Client: The target is a BLUF domain-containing protein from Brevundimonas, with this sequence: MPTRLDRLVYRSVAVMPTEALAPLAELLGEAQRNNARDGLTGALAAHDGRFLQVVEGDSGYLDQLQRRLGRDRRHREIEVLDRRPIERRAFDAWTMASARITPSLAPELDALMTEATPSGDRIVGLMLEAVAPT

The starting design is an 87-residue minibinder: SDEYTEEDDRELKDLLLEALEQGRRGEEIDLTDITRFFKERSPRVQDVIIRIFKIFREYQARDENEKRTYSLLIRLFEKLRRRRRRR

Co-folded model of the target and the binder:
Amino acid sequence: MPTRLDRLVYRSVAVMPTEALAPLAELLGEAQRNNARDGLTGALAAHDGRFLQVVEGDSGYLDQLQRRLGRDRRHREIEVLDRRPIERRAFDAWTMASARITPSLAPELDALMTEATPSGDRIVGLMLEAVAPT
Amino acid sequence: SDEYTEEDDRELKDLLLEALEQGRRGEEIDLTDITRFFKERSPRVQDVIIRIFKIFREYQARDENEKRTYSLLIRLFEKLRRRRRRR
């Protein structure tokens, strides 16, 4: 069976303060390098001490990513919100796009970060709107 | 010390936030304090600072105005790093 293209959506609470420059820079750089190595694409929002991430790629590499997240001391309260097969990448242009949080988007992002069962489709839609070349 | 410390991080953060605010308001960015801070760091710490700002330009800049501010600071730092860093 050929490998399957999946999308993983997860949120977490940063263990290190997001306001500290060097720890955040290292987290972001490592994630970008791992995505490039594994052919993963997606987007990340870091907001108010929380992360929201959408990652697309080969199901086997996403399995490896989920295992790494379980071992990563820089994340806690990791919560997989959605994992599903997809036919086509939504974030094909980016190995890890950074989400731009505008005042108009912030309330919905806050809701998605805290709701018990947020919709994966809402998250993907918000992240696509928030990811813009600038 | 030849290492990037928590105190370095805190001071650099304050200087960066001031520069970003000046850029957001359309003001000429006062480079005096951040230049002095950068020059007083070892070459290894200088390289760390440049790397941090490049990551932030890519992933944390909120708009084109912030990207321009990061680019200005990175260009300044790279020029200073190449010219006279022999400590």

Where do they meet?

Consultant: Every structure and binding effect here is computed rather than measured. The site centres on a target helix presenting the nonpolar L21, A22, L24, A25 and L28, with loops alongside. The binder's Y4 and its first helix, through D9, L12 and K13, gather around target residues E19 to A22. Its third helix lays I52, I55, F56 and Y59 along the nonpolar patch and reaches target M96 and S98.

Client: Suppose the binder carries I52E. Does it become a poorer binder?

Consultant: Yes, it is predicted to be a far poorer one. Binder I52, in the third helix, rests against target L21, A22 and A25, and with glutamate there no reliable bound arrangement emerges. The likely problem is burying a charge against side chains that cannot compensate for its lost water.

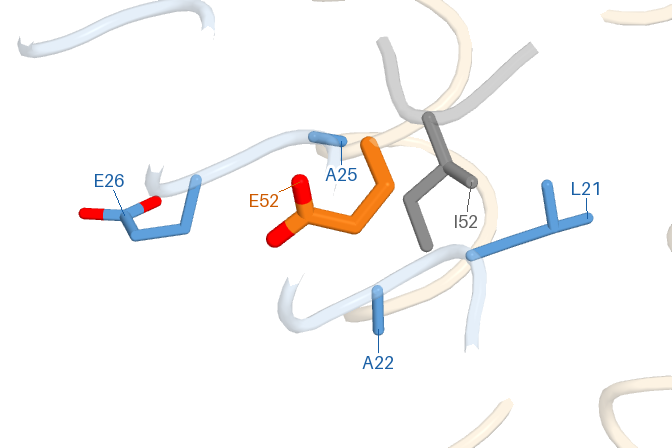
I52E, with the old side chain in gray, the new one in orange, and target L21, A22, A25 and E26 in blue. Here and below, any dashes link polar atoms that lie close in one sampled model; the text goes by what most predictions agree on, which may be fewer bonds.

Client: Will the target be bound less tightly after I52V?

Consultant: No, about equally tightly, by prediction. Valine is also branched and nonpolar, just one carbon smaller, and it keeps the contacts with target L21, A22 and A25. Binder L16 now meets target L21 too, but the starting design remains the best design so far.

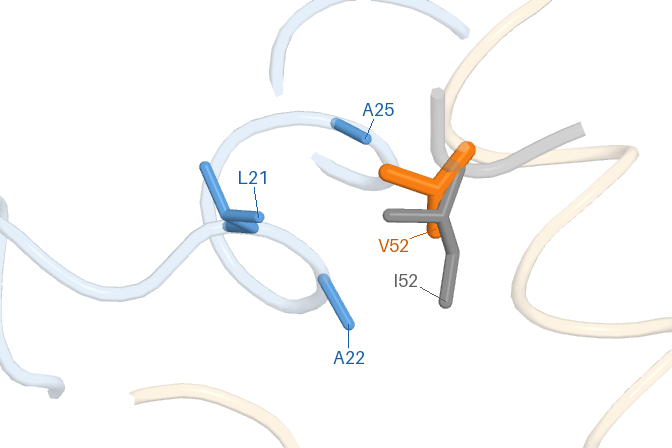
I52V beside target L21, A22 and A25.

Client: Does F56L raise, lower or preserve binding?

Consultant: It is expected to preserve it. Binder F56, in the third helix, spans target L21, L24 and A25, while leucine reaches only L21. Elsewhere, binder L16 gains contact with target L21 and binder Y59 hydrogen-bonds to the backbone of target M96, while binder K13 loses its bond to target E19. These changes may offset one another, and the replacement is not kept.

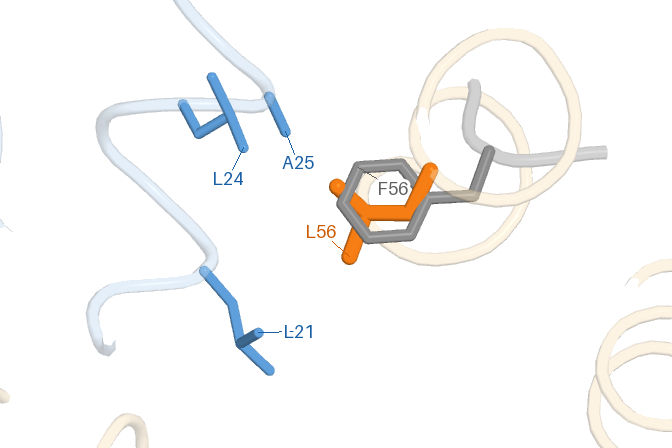
F56L beside target L21, L24 and A25.

Client: What happens to binding in the Y59L design?

Consultant: It is predicted to go up. The third-helix tyrosine lies against target L28, Q32, M96 and S98. Leucine keeps only L28 and Q32, but binder Q60 now reaches target L28, and binder L16 reaches target L21. A compact nonpolar side chain may let the neighbours settle more comfortably than the bulky ring does. This becomes the best design so far, and Y59L is carried forward.

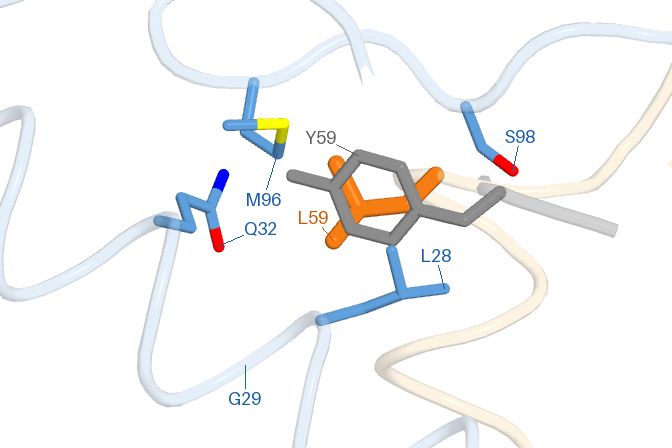
Y59L with target L28, G29, Q32, M96 and S98.

Client: Suppose Q60M is added. Is that a poorer binder?

Consultant: Yes, poorer in the predictions. Binder Q60, in the third helix, touches target L28 and S98 and hydrogen-bonds to S98. Methionine retains only L28, and binder L16 loses target L21. Glutamine's amide probably supplies a polar link that methionine cannot, so Q60 stays.

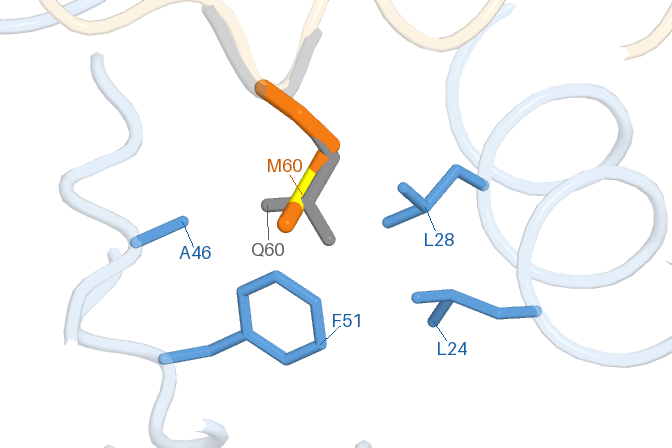
Q60M near target L24, L28, A46 and F51, with the old binder laid onto the new pose.

Client: Will the target be held less tightly after D9W?

Consultant: Yes, far less tightly, as modelled. Binder D9, in the first helix, sits against target A20 and L21 and hydrogen-bonds to the backbone of target L21 and A22. The tryptophan design has no dependable placement. Aspartate suits the exposed backbone NH groups at the start of a helix, whereas tryptophan cannot accept those bonds and is probably too bulky.

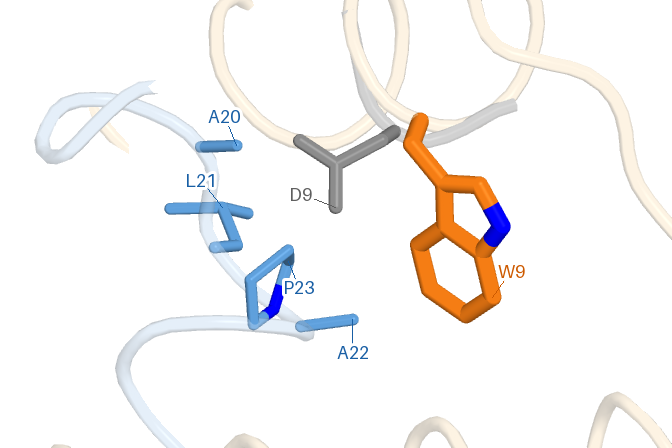
D9W laid onto the earlier design's pose, near target A20, L21, A22 and P23.

Client: Tell me whether E58R raises, lowers or preserves binding.

Consultant: It preserves predicted binding. In the best design so far, E58 of the third helix only grazes target Q32, and arginine lies more fully against it. Reversing the charge makes little difference, which suggests that charge matters little here. E58 is retained.

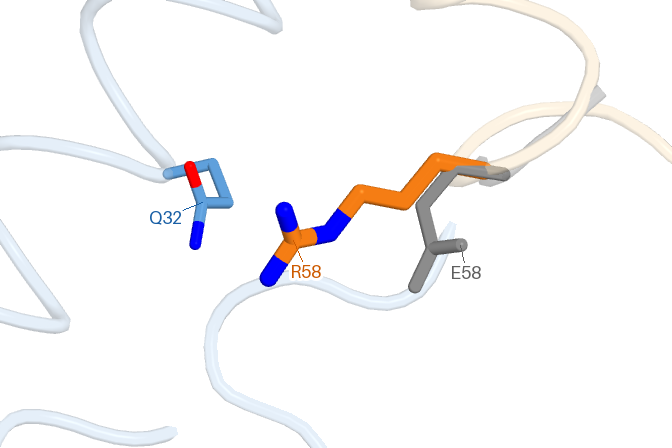
E58R beside target Q32.

Client: What happens to binding with Y4T?

Consultant: It is predicted to fall sharply. Binder Y4, in the loop before the first helix, covers target A22, and with threonine the binder cannot be placed with confidence. The broad ring may shield that end of the interface in a way a short side chain cannot, though this modest contact hardly explains so large a loss.

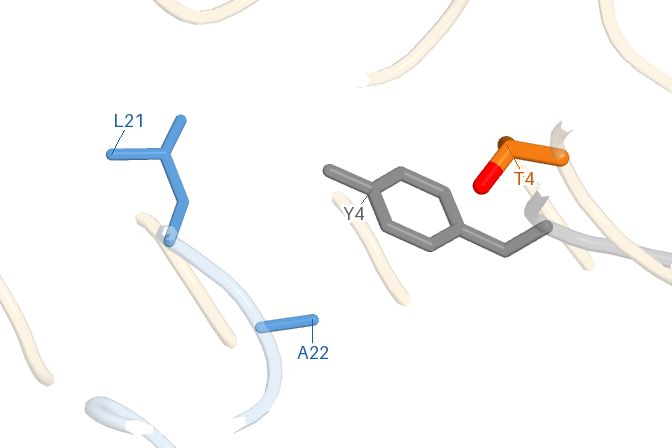
Y4T laid onto the earlier design's pose, near target L21 and A22.

Client: Suppose L59I is present. Does the binder get worse?

Consultant: No, it is modelled as about as good as before. Both isomers contact target L28 and Q32 from the third helix, so the position of the branch seems unimportant. Leucine stays.

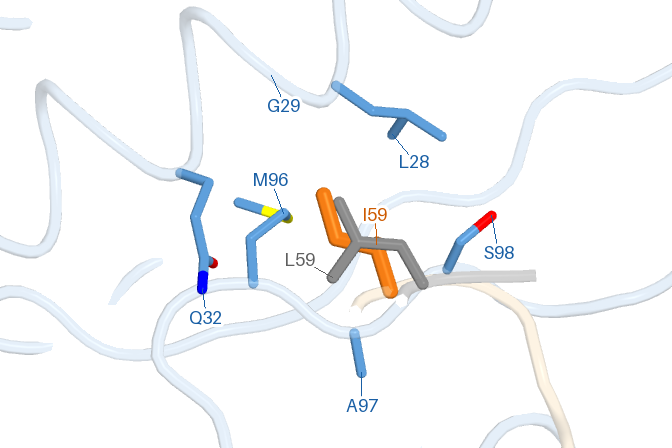
L59I with target L28, G29, Q32, M96, A97 and S98.

Client: Will the target be bound less tightly after Q60L?

Consultant: Yes, less tightly, by prediction. Leucine gives up glutamine's hydrogen bond to target S98 and lies against target L24, L28 and F51. The binder shifts, separating its L59 from target Q32 and its R62 from target R100. Together with Q60M, this suggests that nonpolar contact here does not make up for the polar link.

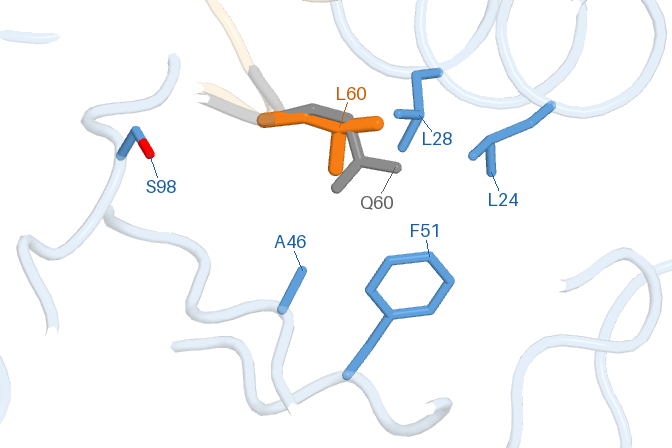
Q60L near target L24, L28, A46, F51 and S98, with the old binder laid onto the new pose.

Client: Does R83E raise, lower or preserve binding?

Consultant: It is computed to preserve it. Binder position 83 is in the fourth helix, where neither arginine nor glutamate makes lasting contact with the target. The charge reversal is probably too remote to matter, and it is not adopted.

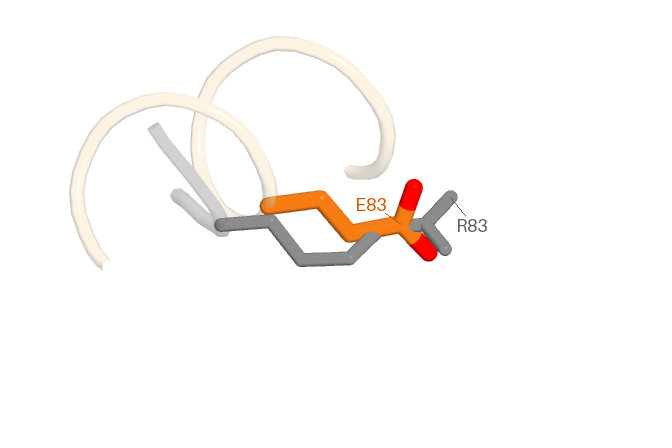
R83E, with no target residue close enough to be drawn.

Client: What happens to binding in the L16I design?

Consultant: It is expected to stay put. Binder L16, in the first helix, rests against target L21, which isoleucine only just reaches. Other binder side chains also cover L21, so this contact is probably dispensable. The best design so far keeps L16.

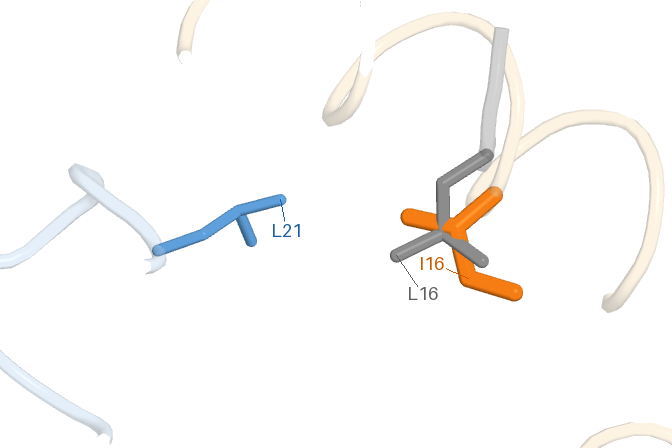
L16I beside target L21.

Client: Suppose the binder has L72I. Is it a poorer one?

Consultant: No, it is predicted to be about as good as before. This binder position is in the fourth helix, and neither side chain steadily engages the target. The binder apparently tolerates the similar nonpolar residue but gains nothing, so L72 remains.

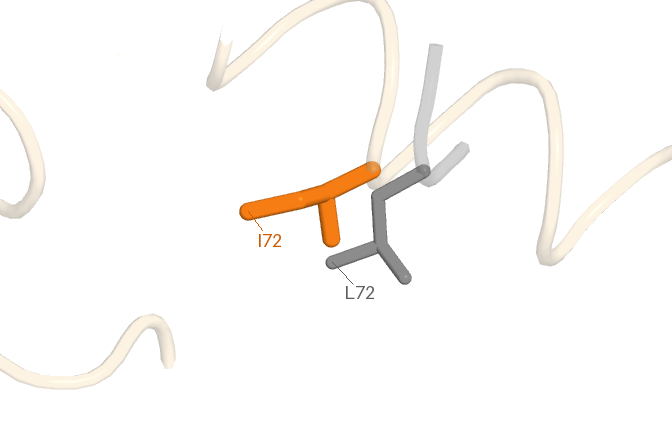
L72I, with no target residue near enough to show.

Client: Will the target be held less tightly after D63S?

Consultant: No, more tightly in the predictions. In the binder's loop after the third helix, aspartate and serine alike only brush target T134. The difference appears next door, where binder R62 now rests on target V131, hydrogen-bonds to its backbone, and forms a backbone-to-backbone bond with target T134. Binder Q60 loses contact with target L28. A small, uncharged serine may help indirectly, by letting the loop settle against the target's C-terminal end. The best design so far now carries Y59L and D63S.

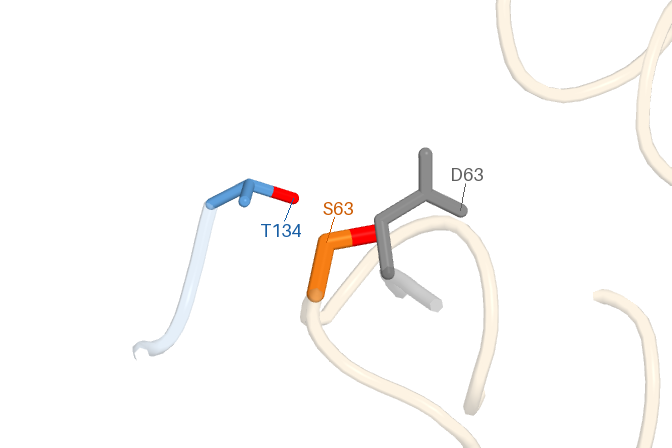
D63S beside target T134.

Client: Tell me whether K13D raises, lowers or preserves binding.

Consultant: It preserves predicted binding. Binder K13, in the first helix, forms a salt bridge with target E19, hydrogen-bonds to its backbone and touches target L21. Aspartate keeps only the L21 contact, and binder L16 loses its own. The contacts do not explain the tolerance, although polar links exposed to water often contribute little. K13 stays.

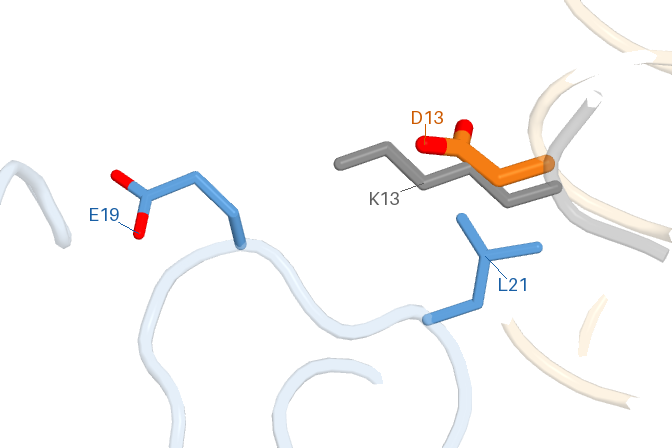
K13D beside target E19 and L21.

Client: What happens to binding with F56A?

Consultant: It is expected to go down. In the best design so far, F56 covers target L21, L24, A25 and L28, while alanine makes no persistent contact. Binder L59 and Q60 also lose their hydrogen bonds to target S98. Binder R51 gains a salt bridge with target E26, and binder I52 gains contact with target L21 and E26, apparently without making up the loss. Since leucine is tolerated in the starting design, position 56 seems to need nonpolar bulk, though not necessarily a ring.

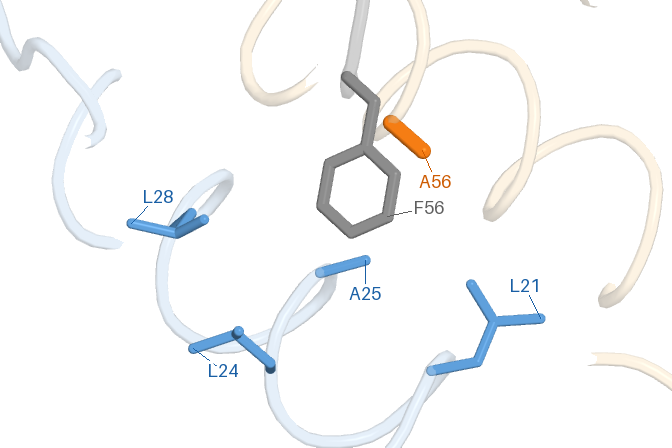
F56A with target L21, L24, A25 and L28.

Client: Suppose D9W is added now that D63S is present. Is that a poorer binder?

Consultant: Yes, it is again predicted to be far poorer. Binder D9 still bonds to the backbone of target L21 and A22, and tryptophan again leaves no trustworthy bound arrangement. The added loop contacts seem unable to replace that anchor.

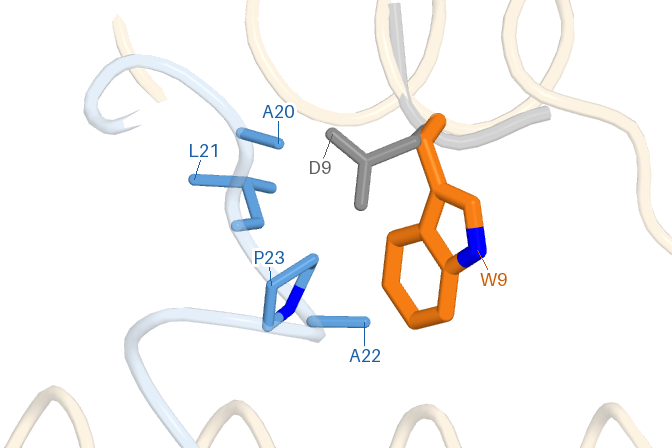
D9W laid onto the earlier design's pose, beside target A20, L21, A22 and P23.

Client: Which design is best overall?

Consultant: The one with Y59L and D63S. It is predicted to be far better than the starting design, and its interface is modelled with confidence. Its sequence is: SDEYTEEDDRELKDLLLEALEQGRRGEEIDLTDITRFFKERSPRVQDVIIRIFKIFRELQARSENEKRTYSLLIRLFEKLRRRRRRR

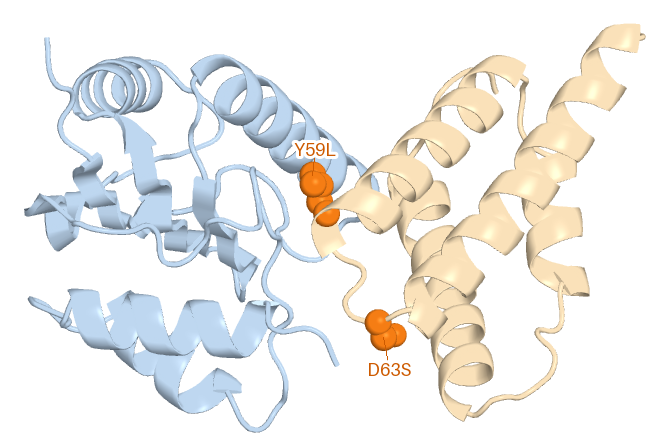
The whole final complex, with the target pale blue, the binder pale orange, and the Y59L and D63S side chains as orange spheres.

Client: What does this target want from a binder?

Consultant: The predictions favor a nonpolar centre with polar anchors on either side. Against the target patch from L21 to L28, they favor isoleucine or valine at binder position 52, phenylalanine or leucine at 56, and leucine or isoleucine over tyrosine at 59. On one side, they favor binder Y4 covering target A22 and binder D9 bonded to the backbone at the start of the target helix. On the other, they favor binder Q60 bonded to target S98, and serine at binder position 63, which seems to help neighbouring R62 reach target V131 and T134.

The replacements at binder positions 13, 16, 58, 72 and 83 make little predicted difference. The ones to avoid put glutamate in the nonpolar patch at 52, shrink 56 to alanine or 4 to threonine, or trade the hydrogen-bonding side chains at 9 and 60 for nonpolar bulk.